# A nanobody against a bacterial SPASM domain protein

The starting design is a nanobody that lays all three CDRs across a bacterial 4Fe4S-binding SPASM domain-containing protein.

Target: MSRRPPCAGLWNTPMVHVDGDLTTCCLDEHLENRLGNLREHSLAELWEGETIQRWRLAQVEGRFEDSGPLCTRCNWQSAGAYPPDKVQAWLRRFRDRHGS

Starting design: QVQLVESGGGLVRTGGSLRLSCAASGSDDIFALMKWYRQAPGLQREWIATIYLSGIVKYASSVEGRFTGSRENEETVYLYLNNLEPEDTAVYYCEVFSLLEYRYYWGQGTQVTVSS

Numbering runs sequentially along each chain, with no antibody scheme. In CDR1, D28 and I30 sit on the target helix carrying Q88, L91 and R92, while A32 rests against target V60 and E61. CDR2 holds target E61 through hydrogen bonds from L53 and S54, and its K58 pairs with target E65. Framework E74 reaches target R95. CDR3 spans the helix and the N-terminus, with L100 near target P84, and F97 and Y102 at target R3.

All structures and effects on binding here are computed, not measured, and may be mistaken.

## Between the target's N-terminus and helix

The first step, Y52I/L99Y, is predicted to bind far more weakly than the start. Binder Y52 lies against target E61 and R63, and binder L99 sits loosely among target V60, P84 and V87. The variant cannot be placed reliably, so there are no new contacts to read. Tyrosine may be too large at 99, or the ring at 52 may be missed.

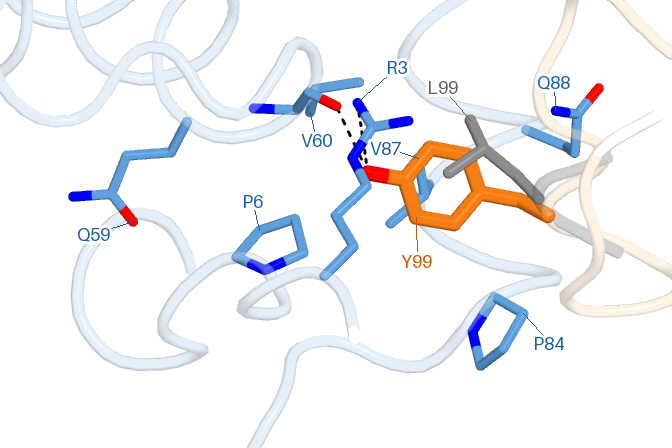
L99Y near target V60, P84, V87 and Q88, with the old side chain in gray, the new one in orange and target residues in blue. These views use one predicted model apiece and draw its polar contacts as dashes; only those that persist from model to model count as bonds in the text.

With A32L/L33N, predicted affinity is lower. N33 adds a hydrogen bond to the backbone of target E61, but L32 keeps only target V60 of alanine's two partners. Binder I30 also loses its hydrogen bond to target Q88 and its contact with R92, which suggests that CDR1 settles less well. The start remains the running best.

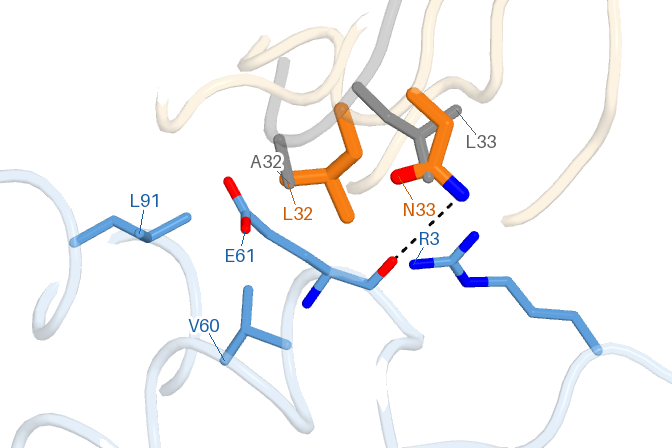
A32L/L33N among target R3, V60, E61 and L91.

L33D/L99I is predicted to bind more tightly and becomes the running best. Both leucines only graze the target. Now D33 forms a salt bridge with target R3, I99 fits against target P84 and V87, and binder K58 picks up target D66. A carboxylate beside arginine and a branched hydrocarbon on a nonpolar patch both make chemical sense, though this step cannot divide the credit.

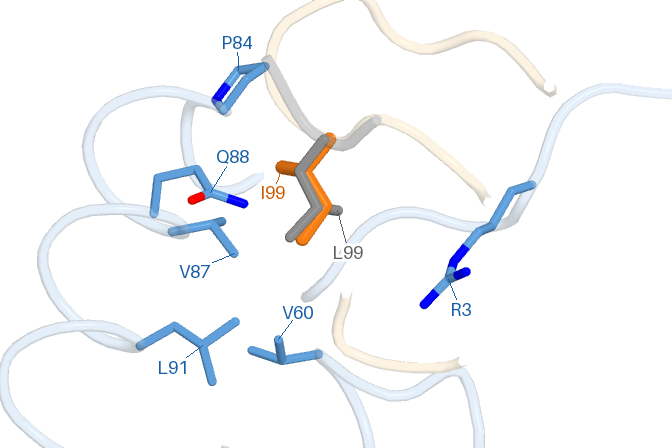
L99I beside target V60, P84, V87 and Q88.

A32L/I99L leaves predicted affinity about the same. Leucine at 99 now reaches target P84, V87 and Q88, while L32 gives up alanine's close fit against target V60 and E61. Unless the edits offset each other, either isomer serves at 99, hinting that D33 matters more in the preceding gain. The running best keeps A32 and I99.

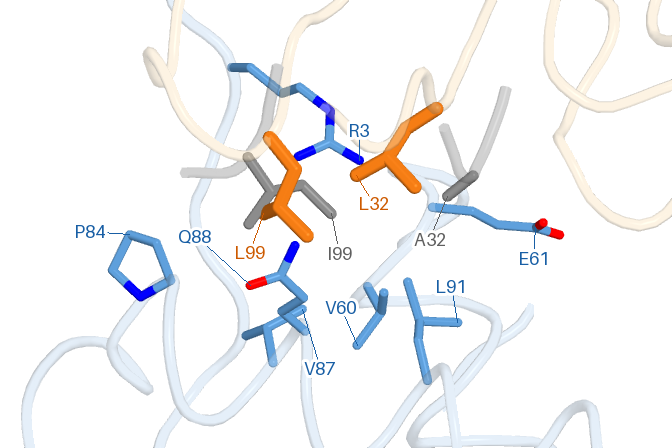
I99L and A32L with target V60, E61, P84, V87 and Q88.

F97G, on its own, is expected to help and is carried forward. It removes a ring that lies against target R3, leaving almost no contact there. Binder Y102, however, gains a backbone-to-backbone hydrogen bond with that arginine and a hydrogen bond to the backbone of target Y82. The likely reading is that removing the ring lets CDR3 settle against the target's main chain.

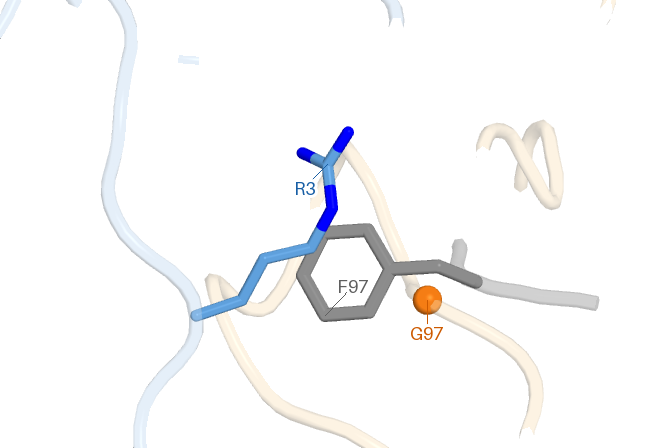
F97G next to target R3.

G97Y/Y104E is predicted to bind more weakly than this new running best. Y97 puts a ring back on target R3. Binder Y104 had covered target S2 and R3 and paired its backbone with target M1, whereas E104 holds no lasting contact. Renewed bulk at 97 and a looser grip on the N-terminus could each contribute.

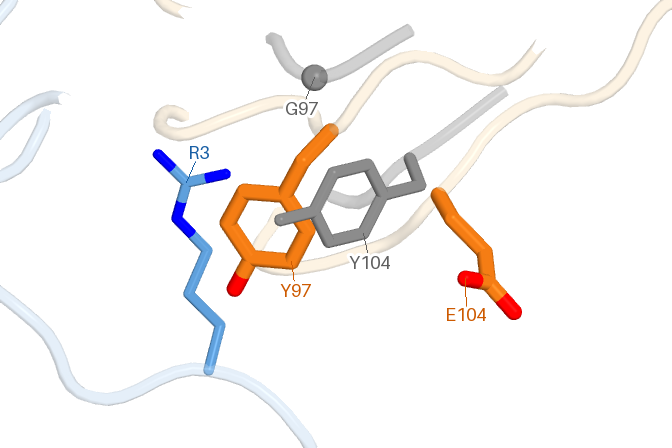
Y104E and G97Y around target R3, with the old binder overlaid on the new pose.

For D33L/E101K, predicted affinity is far lower. Leucine cannot make the salt bridge from binder D33 to target R3, and no dependable binding arrangement emerges. Binder E101 has no steady partner to lose, so D33L is the more obvious suspect, although reversing a charge near this arginine-rich surface could also cost something.

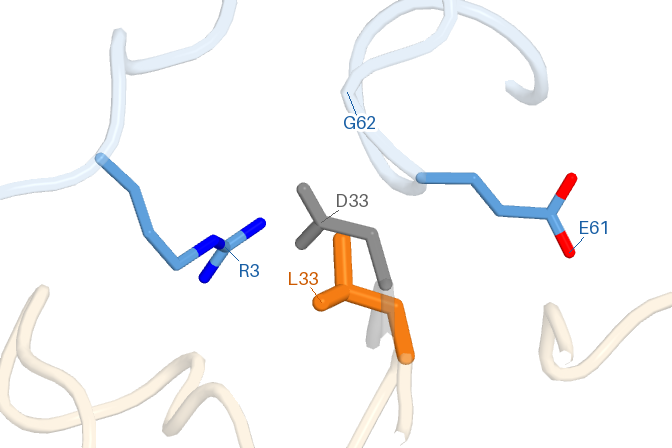
D33L near target R3, E61 and G62.

## The charged loop and the CDR3 backbone

D33E/K58Y is expected to hurt badly. E33 still pairs with target R3, but Y58 offers only a hydrogen bond to target D66, where lysine bridged both E65 and D66. Hydrogen bonds from binder L53 to target E61 and from binder Y104 to target M1 also disappear. Losing the positive charge is a plausible cause, and the longer acid at 33 may shift the fit as well.

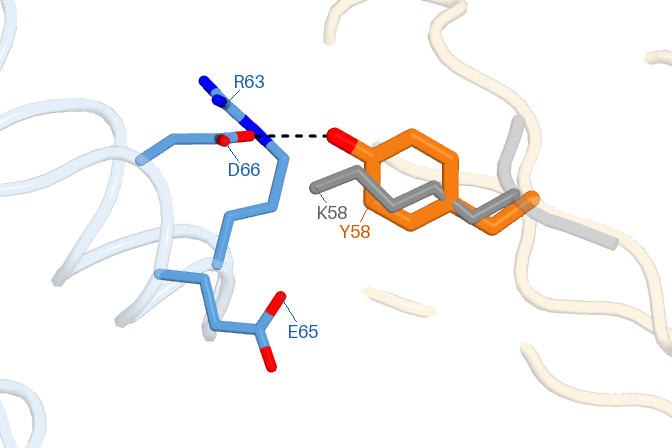
K58Y facing target R63, E65 and D66.

Y102W/R103K makes no clear difference to predicted binding and is not kept. W102 preserves the backbone pairing with target R3 and the contacts with P5 and P84, exchanging a hydrogen bond to target Y82 for contact with A81. Lysine at 103, like arginine, merely brushes the target's N-terminus.

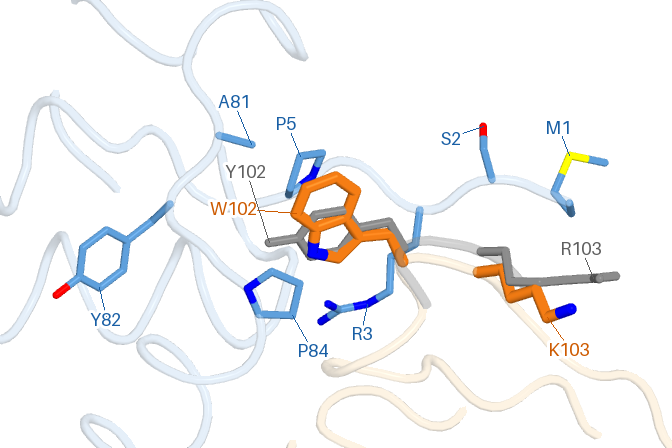
Y102W/R103K with target M1, S2, R3, P5, A81, Y82 and P84.

Predicted affinity is essentially unchanged by R103A, and the running best keeps its arginine. Either residue only skims target M1, S2 and R3. Since this edit alone removes both length and charge, the side chain at 103 appears to contribute little.

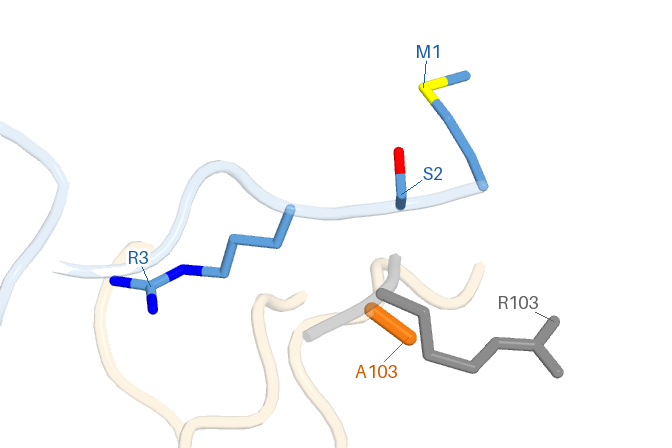
R103A alongside target M1, S2 and R3.

With L53I/Y102S, predicted affinity is higher, and both edits join the running best. Position 53 trades its backbone hydrogen bond to target E61 for one to R95, and the isoleucine nestles against target L91 and R95. Binder D28 and I30 gain hydrogen bonds to the same helix. S102 gives up the tyrosine's contacts with target P5, Y82 and P84 but retains the backbone pairing with R3. That pairing, shared by tyrosine, tryptophan and serine, seems to be what counts at 102. The gain may come from the helix, but neither edit is tested alone.

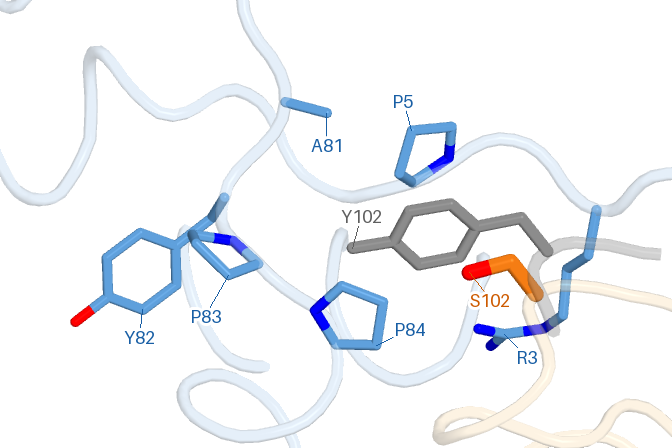
Y102S near target R3, P5, Y82 and P84.

K58F/R103K is predicted to bind far more weakly. F58 hardly reaches the target, so the salt bridges to target E65 and D66 are gone, and nearby binder I56 comes off target R63. Position 103 stays peripheral. Because earlier edits there change little, the loss most likely belongs to K58F: a neutral ring cannot stand in for a cation beside these acids.

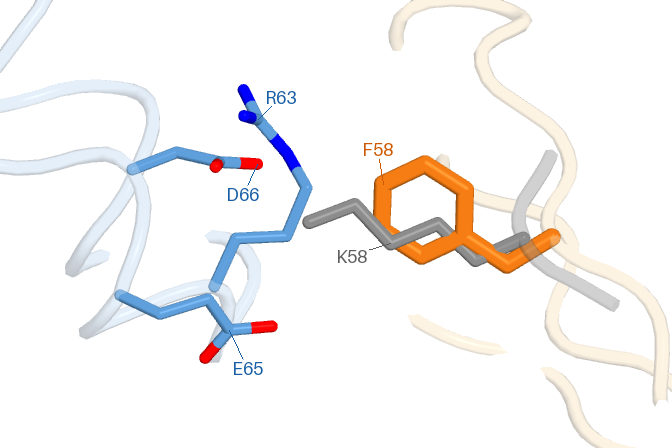
K58F opposite target R63, E65 and D66.

## CDR3 along R3 and the nonpolar patch of the target

G97W/S98Q is expected to hurt considerably. W97 presses on target R3, where glycine left room, and Q98 loses even serine's faint contact with it. Binder A32 and D33 come away from target E61, and binder D28 loses its hydrogen bond to target Q88. This fits the idea that bulk at 97 disturbs the neighbouring loop, though Q98 may share the blame.

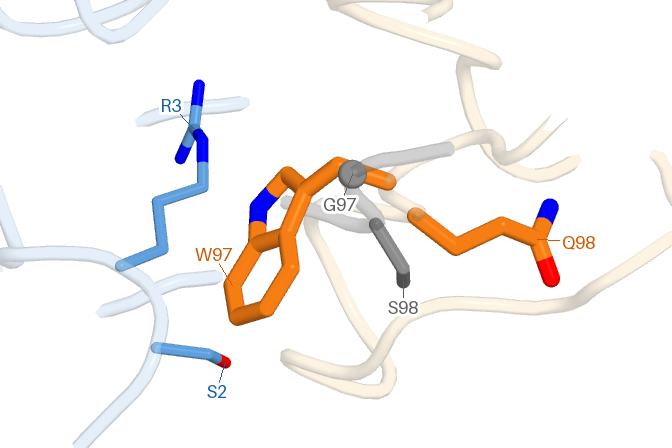
G97W/S98Q beside target S2 and R3.

Predicted affinity is much lower for Y52H/I99Q. Histidine keeps the tyrosine's partners, target E61 and R63. Q99 touches target P84 instead of V87 and Q88, and binder D28 and I30 lose contacts with target Q88 too. A polar amide probably suits this patch poorly, although an unchanged set of partners does not prove H52 harmless.

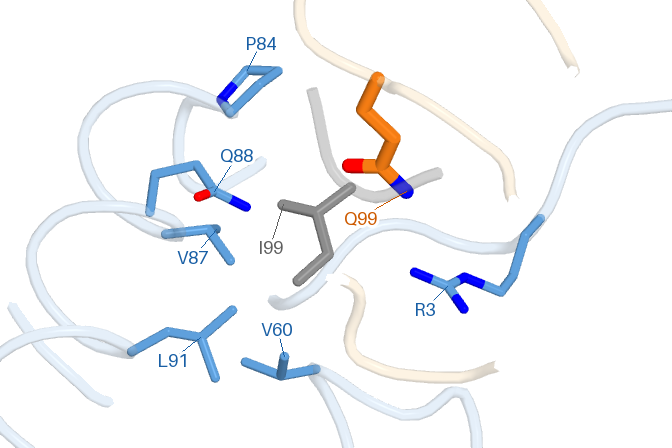
I99Q among target V60, P84, V87 and Q88.

The I99V/Y104Q variant is predicted to bind far more weakly. Valine is nonpolar, yet it too exchanges target V87 and Q88 for P84, so reach may matter as well as polarity at 99. Q104, like the earlier glutamate, lets go of target M1, S2 and R3. Binder D28 also loses its hydrogen bonds to the helix. With both ends of the CDR3 contact altered, neither edit can be singled out.

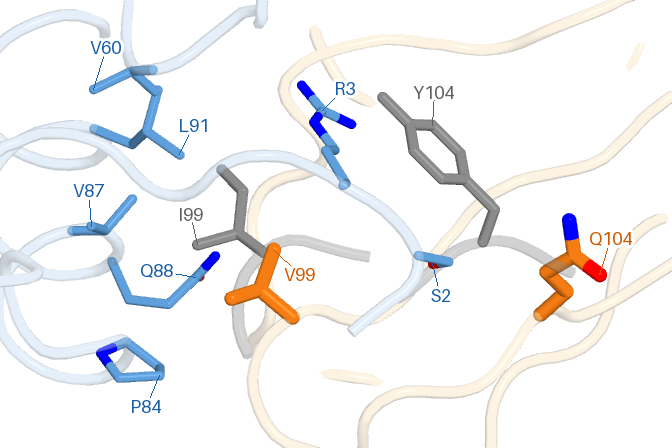
I99V/Y104Q with target S2, R3, P84, V87 and Q88.

## Around the target's Q88 and E61

D29F/I30Y is expected to hurt. Binder I30 fits against target Q88, L91 and R92, with a backbone hydrogen bond to Q88; tyrosine retains only L91. F29 finds no stable partner where aspartate was already marginal, and binder D28 loses its bonds to target Q88 and R92. The larger rings seem to unseat CDR1 from the helix.

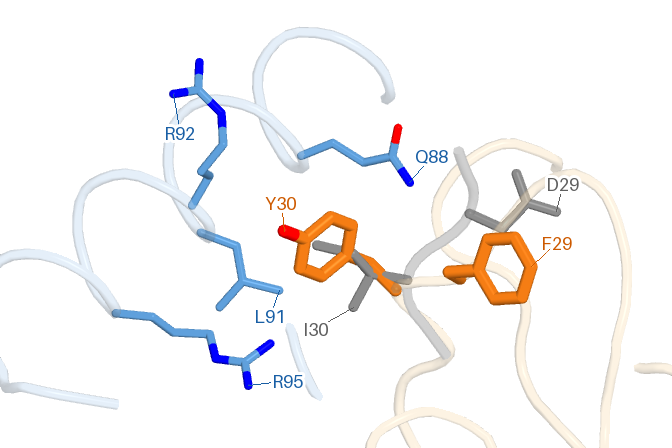
I30Y and D29F along target Q88, L91, R92 and R95.

With G97Y/S98V, predicted affinity is lower. Y97 leans on target R3, V98 makes no persistent contact, and binder A32 and D33 again leave target E61. Much the same disturbance follows tryptophan at 97 with a different neighbour at 98, which points to the ring as the likely cause.

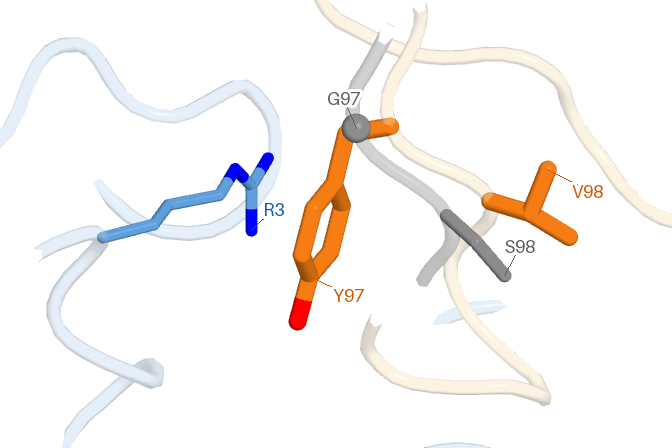
G97Y/S98V next to target R3.

S54A is predicted to bind more weakly. Serine holds target E61 through both backbone and side-chain hydrogen bonds, while alanine only grazes target L57 and E61. Next door, binder I53 slips from target R95 toward E61. This lone edit removes just a hydroxyl, suggesting that the group both grips the glutamate and helps position CDR2.

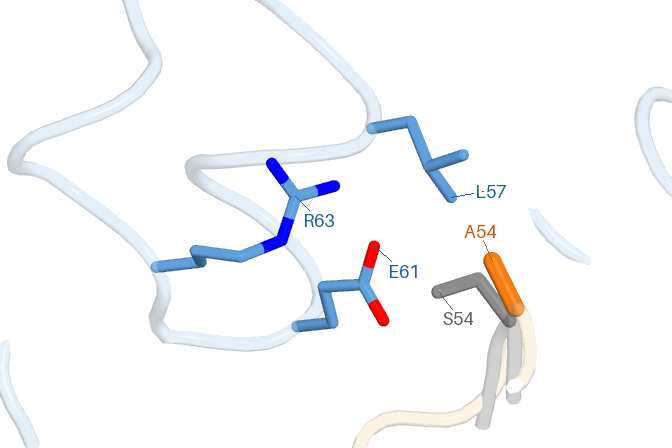
S54A near target L57, E61 and R63.

## The interface as a whole

The overall best design carries L33D/L53I/F97G/L99I/Y102S and is predicted to bind far more tightly than the start.

Final design: QVQLVESGGGLVRTGGSLRLSCAASGSDDIFADMKWYRQAPGLQREWIATIYISGIVKYASSVEGRFTGSRENEETVYLYLNNLEPEDTAVYYCEVGSILESRYYWGQGTQVTVSS

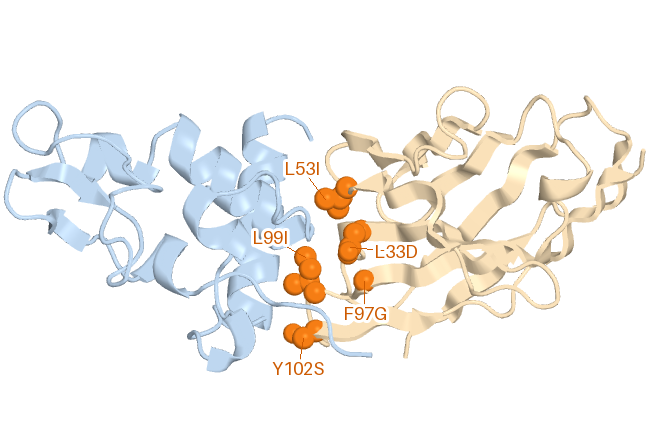
The final complex, with the target in pale blue, the binder in pale orange and side chains that differ from the start as orange spheres.

The predictions favor a binder that holds the target's N-terminus, charged loop and helix together. At the N-terminus, they favor aspartate at binder 33 to pair with target R3, glycine at 97 to leave room, and tyrosine at 104 to cover target S2 and R3. Binder 102 appears to work through its backbone, and 103 tolerates lysine or alanine.

At the charged loop, the preference is for lysine at binder 58 opposite target E65 and D66, and a hydroxyl at 54 for target E61, with binder Y52 and I56 resting on target R63. Along the helix, it is for aliphatic side chains: isoleucine at binder 30 and 53, and isoleucine or leucine at 99. The backbone of binder D28 and the charge of E74 complete that side.

The changes to avoid, judging by predicted affinity, are aromatic rings at binder 58 or 97 and loss of the hydroxyl at 54. Seen only in paired edits, and so less certain, are the costs of removing the acid at 33, putting rings at 29 and 30, replacing Y52 or Y104, and making 99 shorter, polar or aromatic.